# Mutations in a nanobody directed at a Rieske-type ferredoxin

The target was a 2Fe-2S Rieske-type ferredoxin from Methanocella, possibly a single domain of the protein. Its site comprised a strand with an exposed backbone edge, a short helix, and a neighboring patch of methionines and loop residues.

Target sequence: MVYTKVAKTADIQPGTIKGFVIDGKKIAVANVDGQFFSIEDSCPHQKQPLSQGMMMGNVVMCLYHGYRVDLTTGESLNTANERVKTYPAKVEGDDILIDV

Starting nanobody (VHH) sequence: QVQLVETGGGLVQAGGSLRLSCVASGGTSIIITVGWFRQAPGKERDFVAGIFIGLGNTYYQDSVKGRFTISRDNAKNTVYLQMNSLKPEDTAVYYCKAVIYSDSSGVYNDDVWGRGTLVTVSS

In silico complex, binder last:
């Protein structure tokens, strides 16, 4: 398990999601009420980046097709038993770290 | 740096209408999506409506669907929120947010917030 610093905590405000390229992978990092979660930045349909979507609490909605994902679990709210890959995230000091 | 400025807020009686504008200026970044959010006193910022600029797809929070319309004028770098049939519970500071293509420090999709415009709906 290898944690990589991706941003400072101040760079991703509550209710905000950003797209990063880390080790060749597209990863979305979201601040949900002061806690950081990271998921594969790809909607399962057309691989549209979820980081281009809009957050509603712990959910992100892709505006391409209205697909919704729970940021804390990676679970689809549209399709049963469908998930987006999640990556462990933690905060050390002011740094957000992700196990990619 | 892209900057967003909201205008069009104000005081209106219940049942009335307002049109908010979100004007993007500065920078050369491509704007991908724009959303309207609102924050009532003591509450968290809630999603209201969003638009995918390229395709024009729109989405609305259930409580505003049928009353609010988000639209765009790409030539003016402006997104609008037409608010009809306003209710006292629509009272909030309304913010626009844009997701932009960014090319810095490993970030490729980044967000920008406007400063907000106050909408007060009196009963």
């Amino acid at each position: 398990m290898v944690y990589t610093k991706v941003a400072k905590t101040a760079d991703i405000q509550p209710g905000t999601i950003k797209g990063f390229v880390i080790d060749g992978k597209k990863i979305a990092v979201a601040n949900v009420d002061g806690q950081f979660f990271s998921i594969e930045d790809s909607c399962p349909h057309q691989k549209q980046p979820l980081s281009q979507g809009m957050m509603m609490g712990n959910v992100v909605m892709c505006l391409y097709h209205g697909y919704r994902v729970d940021l804390t679990t990676g679970e689809s709210l549209n399709t049963a038993n469908e998930r987006v890959k999640t990556y462990p995230a933690k905060v050390e000091g002011d740094d957000i770290l992700i196990d990619v | 740096q892209v900057q967003l400025v909201e205008t069009g807020g104000g005081l209106v009686q219940a049942g009335g209408s307002l049109r908010l504008s979100c004007v993007a200026s500065g920078g050369t970044s491509i704007i991908i999506t724009v959303g309207w959010f609102r924050q009532a006193p003591g509450k968290e910022r809630d999603f209201v409506a969003g638009i995918f600029i390229g395709l024009g797809n729109t989405y609305y929070q259930d409580s505003v669907k049928g009353r609010f319309t988000i639209s765009r004028d790409n030539a003016k770098n402006t997104v609008y929120l037409q608010m009809n049939s306003l209710k006292p519970e629509d009272t909030a500071v309304y913010y626009c947010k844009a997701v932009i293509y960014s090319d810095s420090s490993g970030v490729y999709n980044d967000d920008v917030w406007g400063r907000g415009t106050l909408v007060t709906v009196s009963s």

All structures and binding effects were computed; none of these nanobodies was made or assayed. Numbering is sequential along each chain and follows no antibody scheme. Each mutant was built from, and compared with, the parent sequence, meaning the best design up to that point.

Initially, the binder's CDR3 paired with the target's Gly19–Val21 strand, CDR1 met Gln52, and CDR2 lay against Met61–Gly66. Binder framework residues Phe37 and Phe47 covered target Met54.

## CDR1 and CDR2 at target Gln52, Leu63 and Tyr64

The first mutant carried p.Thr33Asp. Binder Thr33 had hydrogen-bonded to the backbone of target Gln52 and packed against Gln52 and Leu63. Computed binding went down sharply, and no reliable complex emerged. A carboxylate beside a leucine and a backbone carbonyl was probably costly to bury.

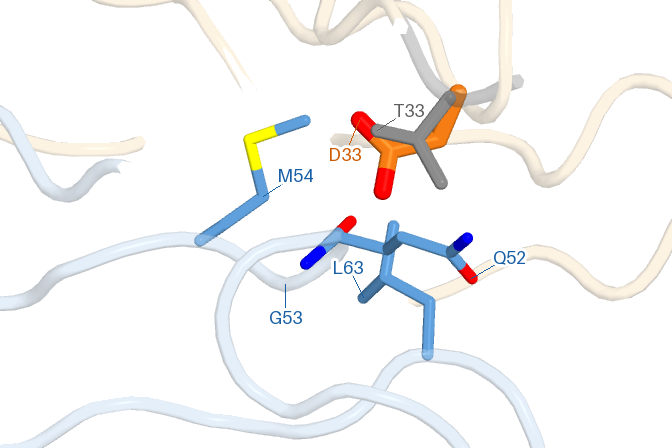
The p.Thr33Asp mutant overlaid on the parent pose near target Gln52, Met54 and Leu63, with the old side chain gray, the new one orange and target residues blue. In every panel, a dashed line is a polar contact in that particular model; the text counts only contacts that most of the models share.

The pair p.Ile32Thr and p.Phe52Tyr altered an isoleucine touching target Gln52 and a phenylalanine resting on Leu63 and Tyr64. This mutant ranked far lower and could not be placed with confidence. Both mutations added hydroxyls to nonpolar side chains, and either might have been responsible.

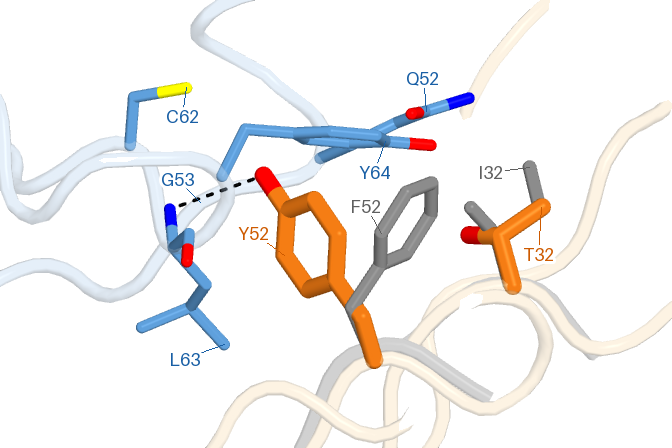
Mutations p.Ile32Thr and p.Phe52Tyr near target Gln52, Leu63 and Tyr64.

The same phenylalanine, against target Leu63 and Tyr64, was next changed by p.Phe52Leu. The mutation was predicted to boost binding and entered the parent sequence. Leucine kept both contacts, suggesting that a smaller hydrophobic group fitted more easily.

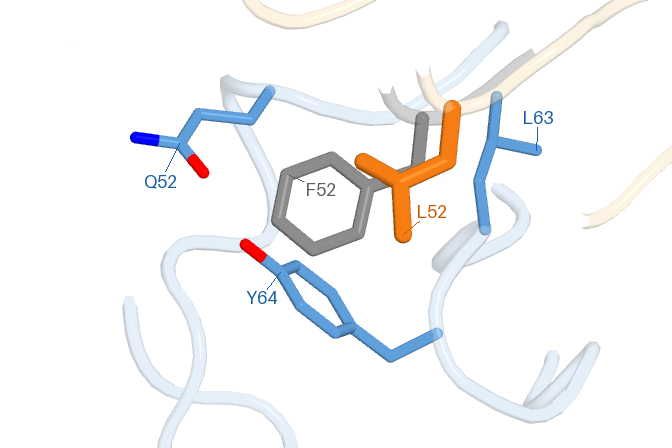
Mutation p.Phe52Leu beside target Leu63 and Tyr64.

In the p.Thr33Gly and p.Asp110Thr mutant, the replaced threonine had engaged target Leu63 and the Gln52 backbone, while the aspartate had formed a salt bridge with Lys18. The combination was computed to be strongly unfavorable, leaving the pose uncertain. Loss of either anchor could explain this.

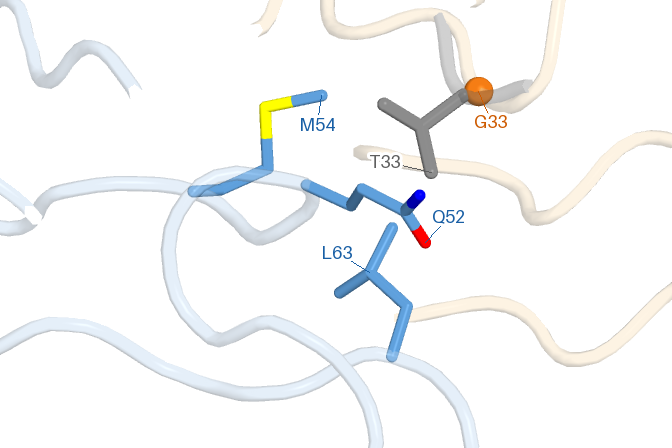
Mutation p.Thr33Gly overlaid on the parent pose near target Gln52, Met54 and Leu63.

Mutations p.Leu52Tyr and p.Val99His put rings in place of a leucine contacting target Leu63 and Tyr64 and a valine contacting Gln52. Computed binding fell steeply, with no dependable pose. Crowding was plausible, although tyrosine at binder position 52 was never examined alone.

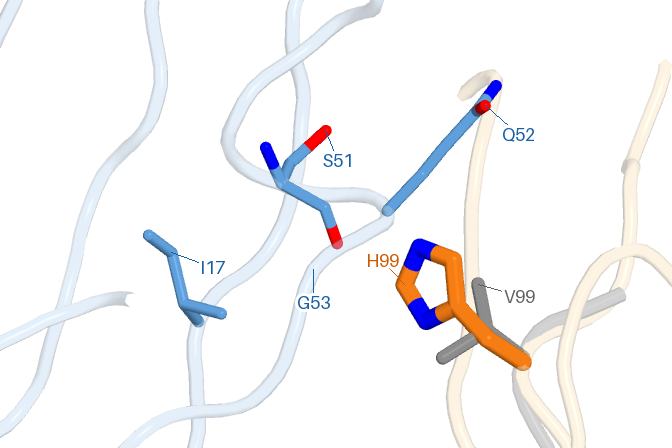
Mutation p.Val99His near target Ile17, Ser51 and Gln52.

## CDR3 along the target strand, and the CDR2 flank

Another mutant combined p.Tyr108Arg with p.Asn109Asp. Binder Tyr108 had paired with the target Gly19 backbone, packed among Phe20, Val21, Lys26 and Pro49, and hydrogen-bonded to Asp41; binder Asn109 had bonded to target Ser51. It ranked much lower and yielded no trustworthy complex. Two new charges may have been poor substitutes for these closely fitted neutral groups.

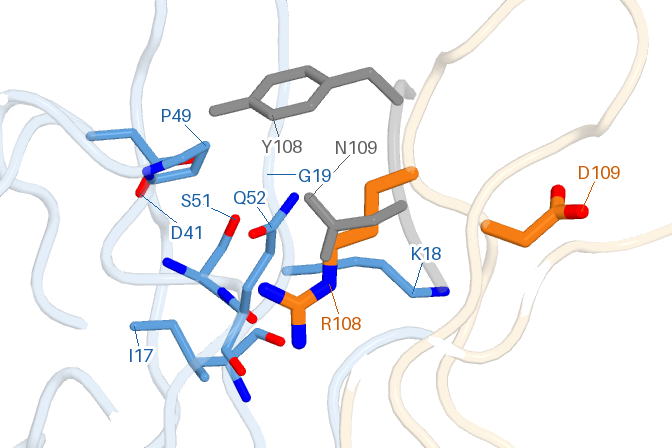
Mutations p.Tyr108Arg and p.Asn109Asp overlaid on the parent pose near target Gly19, Asp41 and Ser51.

The asparagine bonded to target Ser51 was then replaced alone, by p.Asn109Ile. This was predicted to diminish binding greatly, and the binder's placement was unresolved. Isoleucine cannot form side-chain hydrogen bonds, and its branching may also have suited the space poorly.

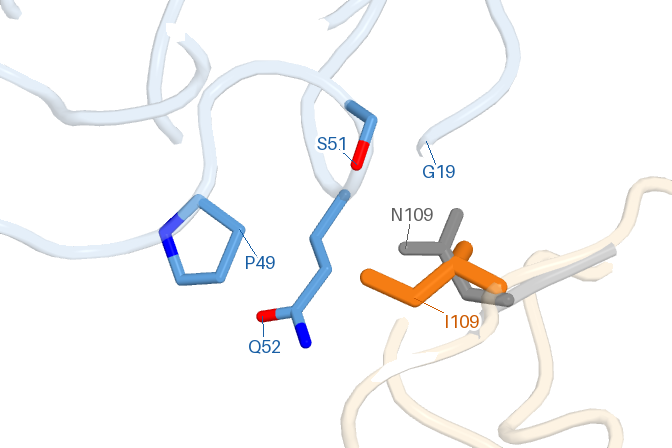
Mutation p.Asn109Ile overlaid on the parent pose near target Gly19, Ser51 and Gln52.

Mutations p.Tyr59His and p.Gly106Asn were introduced together. The tyrosine had lain against target Met61, Leu63, His65 and Gly66, bonding to the Leu63 and Gly66 backbones; the glycine had paired with the Val21 backbone. Computed binding went up, and both were retained. Binder His59 kept all but the Gly66 contacts, and Asn106 preserved the pairing. Elsewhere, binder Asp111 regained target Thr16, while Leu52 and Asn57 lost target Leu63. These shifts did not explain the gain or assign it to either mutation.

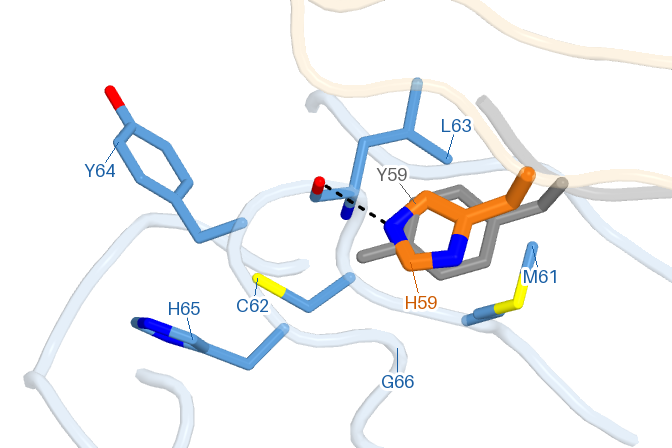
Mutation p.Tyr59His beside target Met61, Leu63, His65 and Gly66.

The p.Asn106Arg and p.Asn109Met mutant changed one asparagine paired with the target Val21 backbone and another bonded to Gly19 and Ser51. The result was computed to be highly unfavorable, without a credible pose. Methionine, like isoleucine, could not supply the amide's hydrogen bonds, though the arginine might also have contributed.

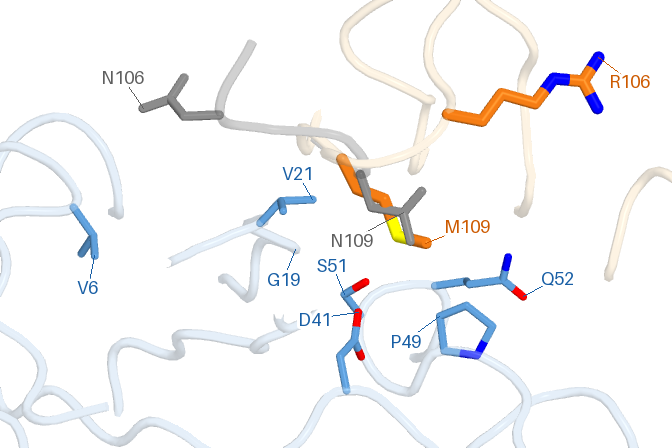
Mutations p.Asn106Arg and p.Asn109Met overlaid on the parent pose near target Gly19, Val21 and Ser51.

Mutation p.Tyr108Trp enlarged the ring lying among target Gly19, Phe20, Val21 and Lys26 and bonded to Asp41. The mutant ranked lower. Tryptophan kept the Gly19 and Asp41 bonds and reached Pro49, but lost Phe20, Val21 and Lys26, suggesting a poorer match in shape.

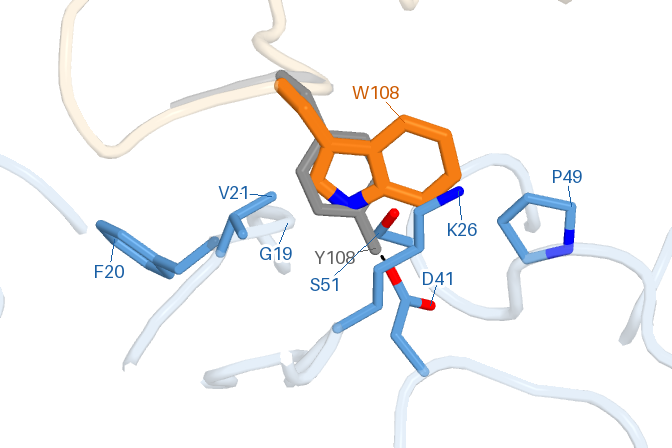
Mutation p.Tyr108Trp among target Gly19, Phe20, Val21, Lys26, Asp41 and Pro49.

Binder Val107, which had leaned on target Phe20, was changed by p.Val107Ser. This was computed to be favorable and was carried forward. Serine still touched Phe20 and added a hydrogen bond to the target Gly19 backbone, probably securing the strand edge. Binder Asn109 also rearranged, bonding through its side chain to the target Ile17 and Gly19 backbones.

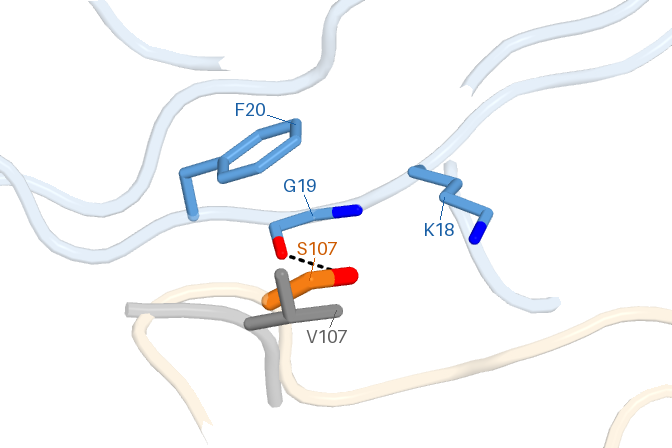
Mutation p.Val107Ser beside target Lys18, Gly19 and Phe20.

The pair p.His59Val and p.Val99Ser replaced a histidine spanning target Met61 to Gly66, with bonds to the Leu63 and Gly66 backbones, and a valine against Gln52. Computed binding went down. Binder Val59 touched only target Met61 and Leu63, Ser99 had no persistent partner, and Thr33 lost its bond to target Gln52. Both side chains were probably too short to maintain the earlier contacts.

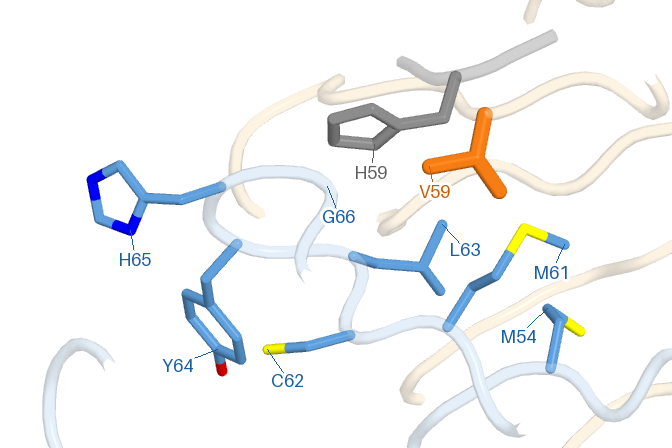
Mutation p.His59Val near target Met61, Leu63, His65 and Gly66.

## The rim and the Met54–Leu63 surface

Mutation p.Gly54Lys affected a CDR2 glycine with no lasting target contact. The ranking was essentially unchanged, and the parent sequence was kept. Lysine found no partner either, presumably remaining in solvent.

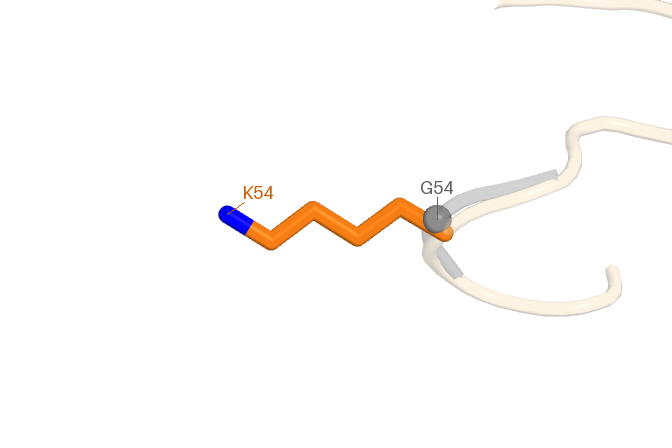
Mutation p.Gly54Lys, with no target residue near enough to be drawn.

In the p.Ile30Ser and p.Asp111Asn mutant, the original isoleucine had made no consistent contact and the aspartate had touched target Thr16. It ranked higher and became the parent sequence. Binder Ser30 stayed free, whereas Asn111 kept target Thr16 and bonded to the Ile17 backbone, a bond that binder Asn109 relinquished. Binder Trp113 also reached target Thr16. An amide can donate a hydrogen bond where a carboxylate cannot, which may have helped, but the two mutations were not separated.

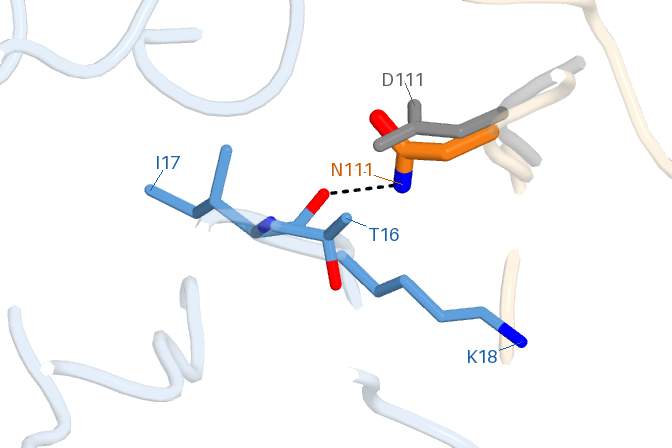
Mutation p.Asp111Asn beside target Thr16, Ile17 and Lys18.

Mutation p.Tyr108Phe removed the hydroxyl from the tyrosine that had bonded to target Asp41 and packed against Gly19–Val21 and Lys26. It was predicted to diminish binding. Phenylalanine held the strand but lost Asp41 and Lys26. Together with the tryptophan mutant, this suggested that both ring shape and hydrogen bonding mattered.

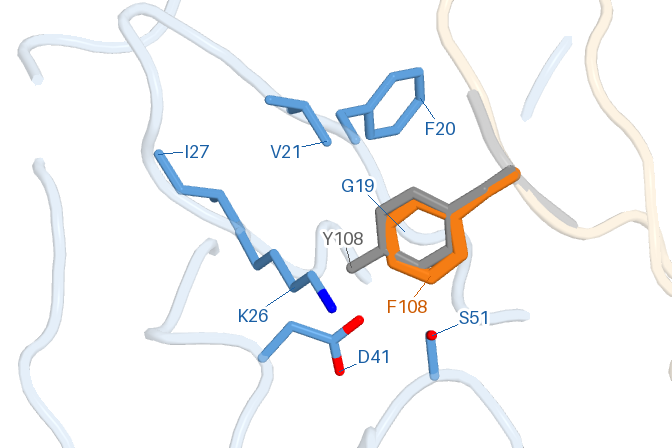
Mutation p.Tyr108Phe among target Gly19, Phe20, Val21, Lys26 and Asp41.

Mutations p.Gly50Thr and p.Ile51Arg changed two residues that had only grazed target Leu63. Computed binding dropped markedly. Binder Thr50 packed against target Met54 and Leu63, and Arg51 made no stable contact. Meanwhile, binder Thr33 lost target Gln52, and His59 lost its bond to target Gly66. Added bulk may have pushed the surfaces out of register, or arginine may have disturbed the nanobody's fold.

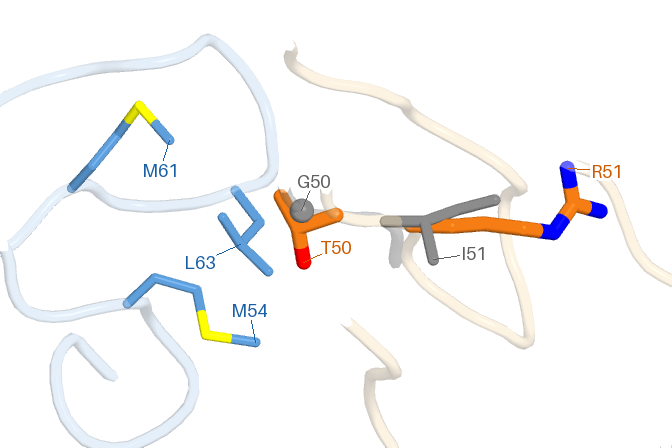
Mutations p.Gly50Thr and p.Ile51Arg near target Met54, Met61 and Leu63.

Mutation p.Gly35Thr added a side chain where glycine had just brushed target Met54. The mutant ranked far lower. Threonine took up contact with Met54, but binder Phe37 lost it, Thr33 stopped packing against target Gln52, and His59 lost its bond to target Gly66. The glycine had probably left room that the methionine needed.

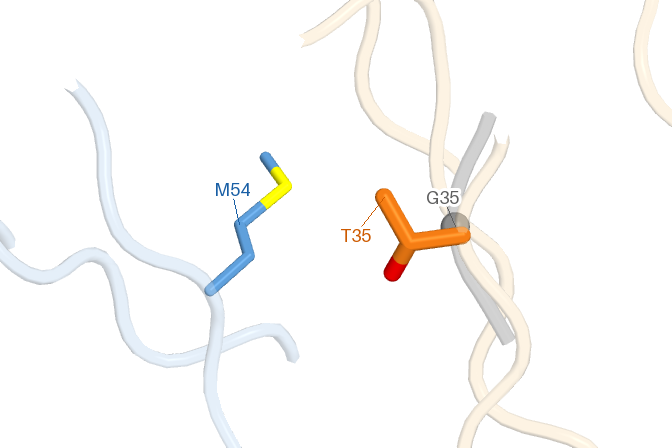
Mutation p.Gly35Thr beside target Met54.

## The CDR2 tip and the Ser51 contact

The pair p.Leu55Ile and p.Asn109Gln altered a leucine on target Tyr64 and the asparagine bonded to Ser51 and the Gly19 backbone. It was computed to be unfavorable. Binder Ile55 still touched target Tyr64, while Gln109 kept Ser51 but exchanged the Gly19 bond for one to the Gln52 backbone. The longer amide may have overshot the strand, although an effect of the isoleucine could not be excluded.

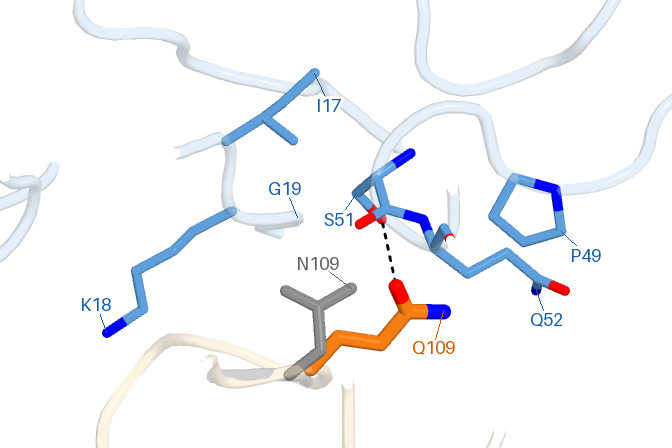
Mutation p.Asn109Gln near target Gly19, Ser51 and Gln52.

## The interface as a whole

The best design carried p.Ile30Ser, p.Phe52Leu, p.Tyr59His, p.Gly106Asn, p.Val107Ser and p.Asp111Asn. It ranked far higher than the starting nanobody, and its interface was predicted with confidence.

Final sequence: QVQLVETGGGLVQAGGSLRLSCVASGGTSSIITVGWFRQAPGKERDFVAGILIGLGNTHYQDSVKGRFTISRDNAKNTVYLQMNSLKPEDTAVYYCKAVIYSDSSNSYNDNVWGRGTLVTVSS

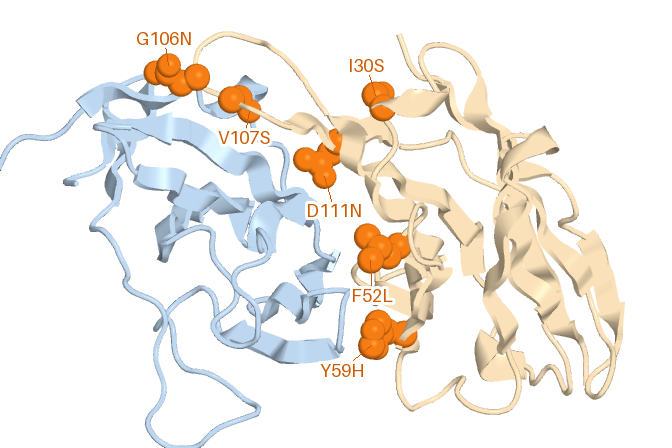
The final complex, with the target pale blue, the binder pale orange and side chains differing from the start as orange spheres.

Along the target's Thr16–Val21 strand, the predictions favored backbone pairing from binder positions 106 and 108, supported by small, neutral hydrogen-bonding side chains. The clearest preferences were Ser107, Tyr108 reaching target Asp41, and Asn109 bridging target Gly19 and Ser51. Binder Asn111 and the salt bridge from Asp110 to target Lys18 were supported only by combined mutations.

Across target Gln52–Gly66, the predictions favored binder Thr33, a moderately sized hydrophobic residue such as Leu52, and a ring at position 59 able to bond to the target backbone, with framework Phe37 and Phe47 covering target Met54. They argued against a negative charge at binder position 33, a nonpolar residue at 109, other rings at 108, and added bulk at Gly35 or, less certainly, Gly50.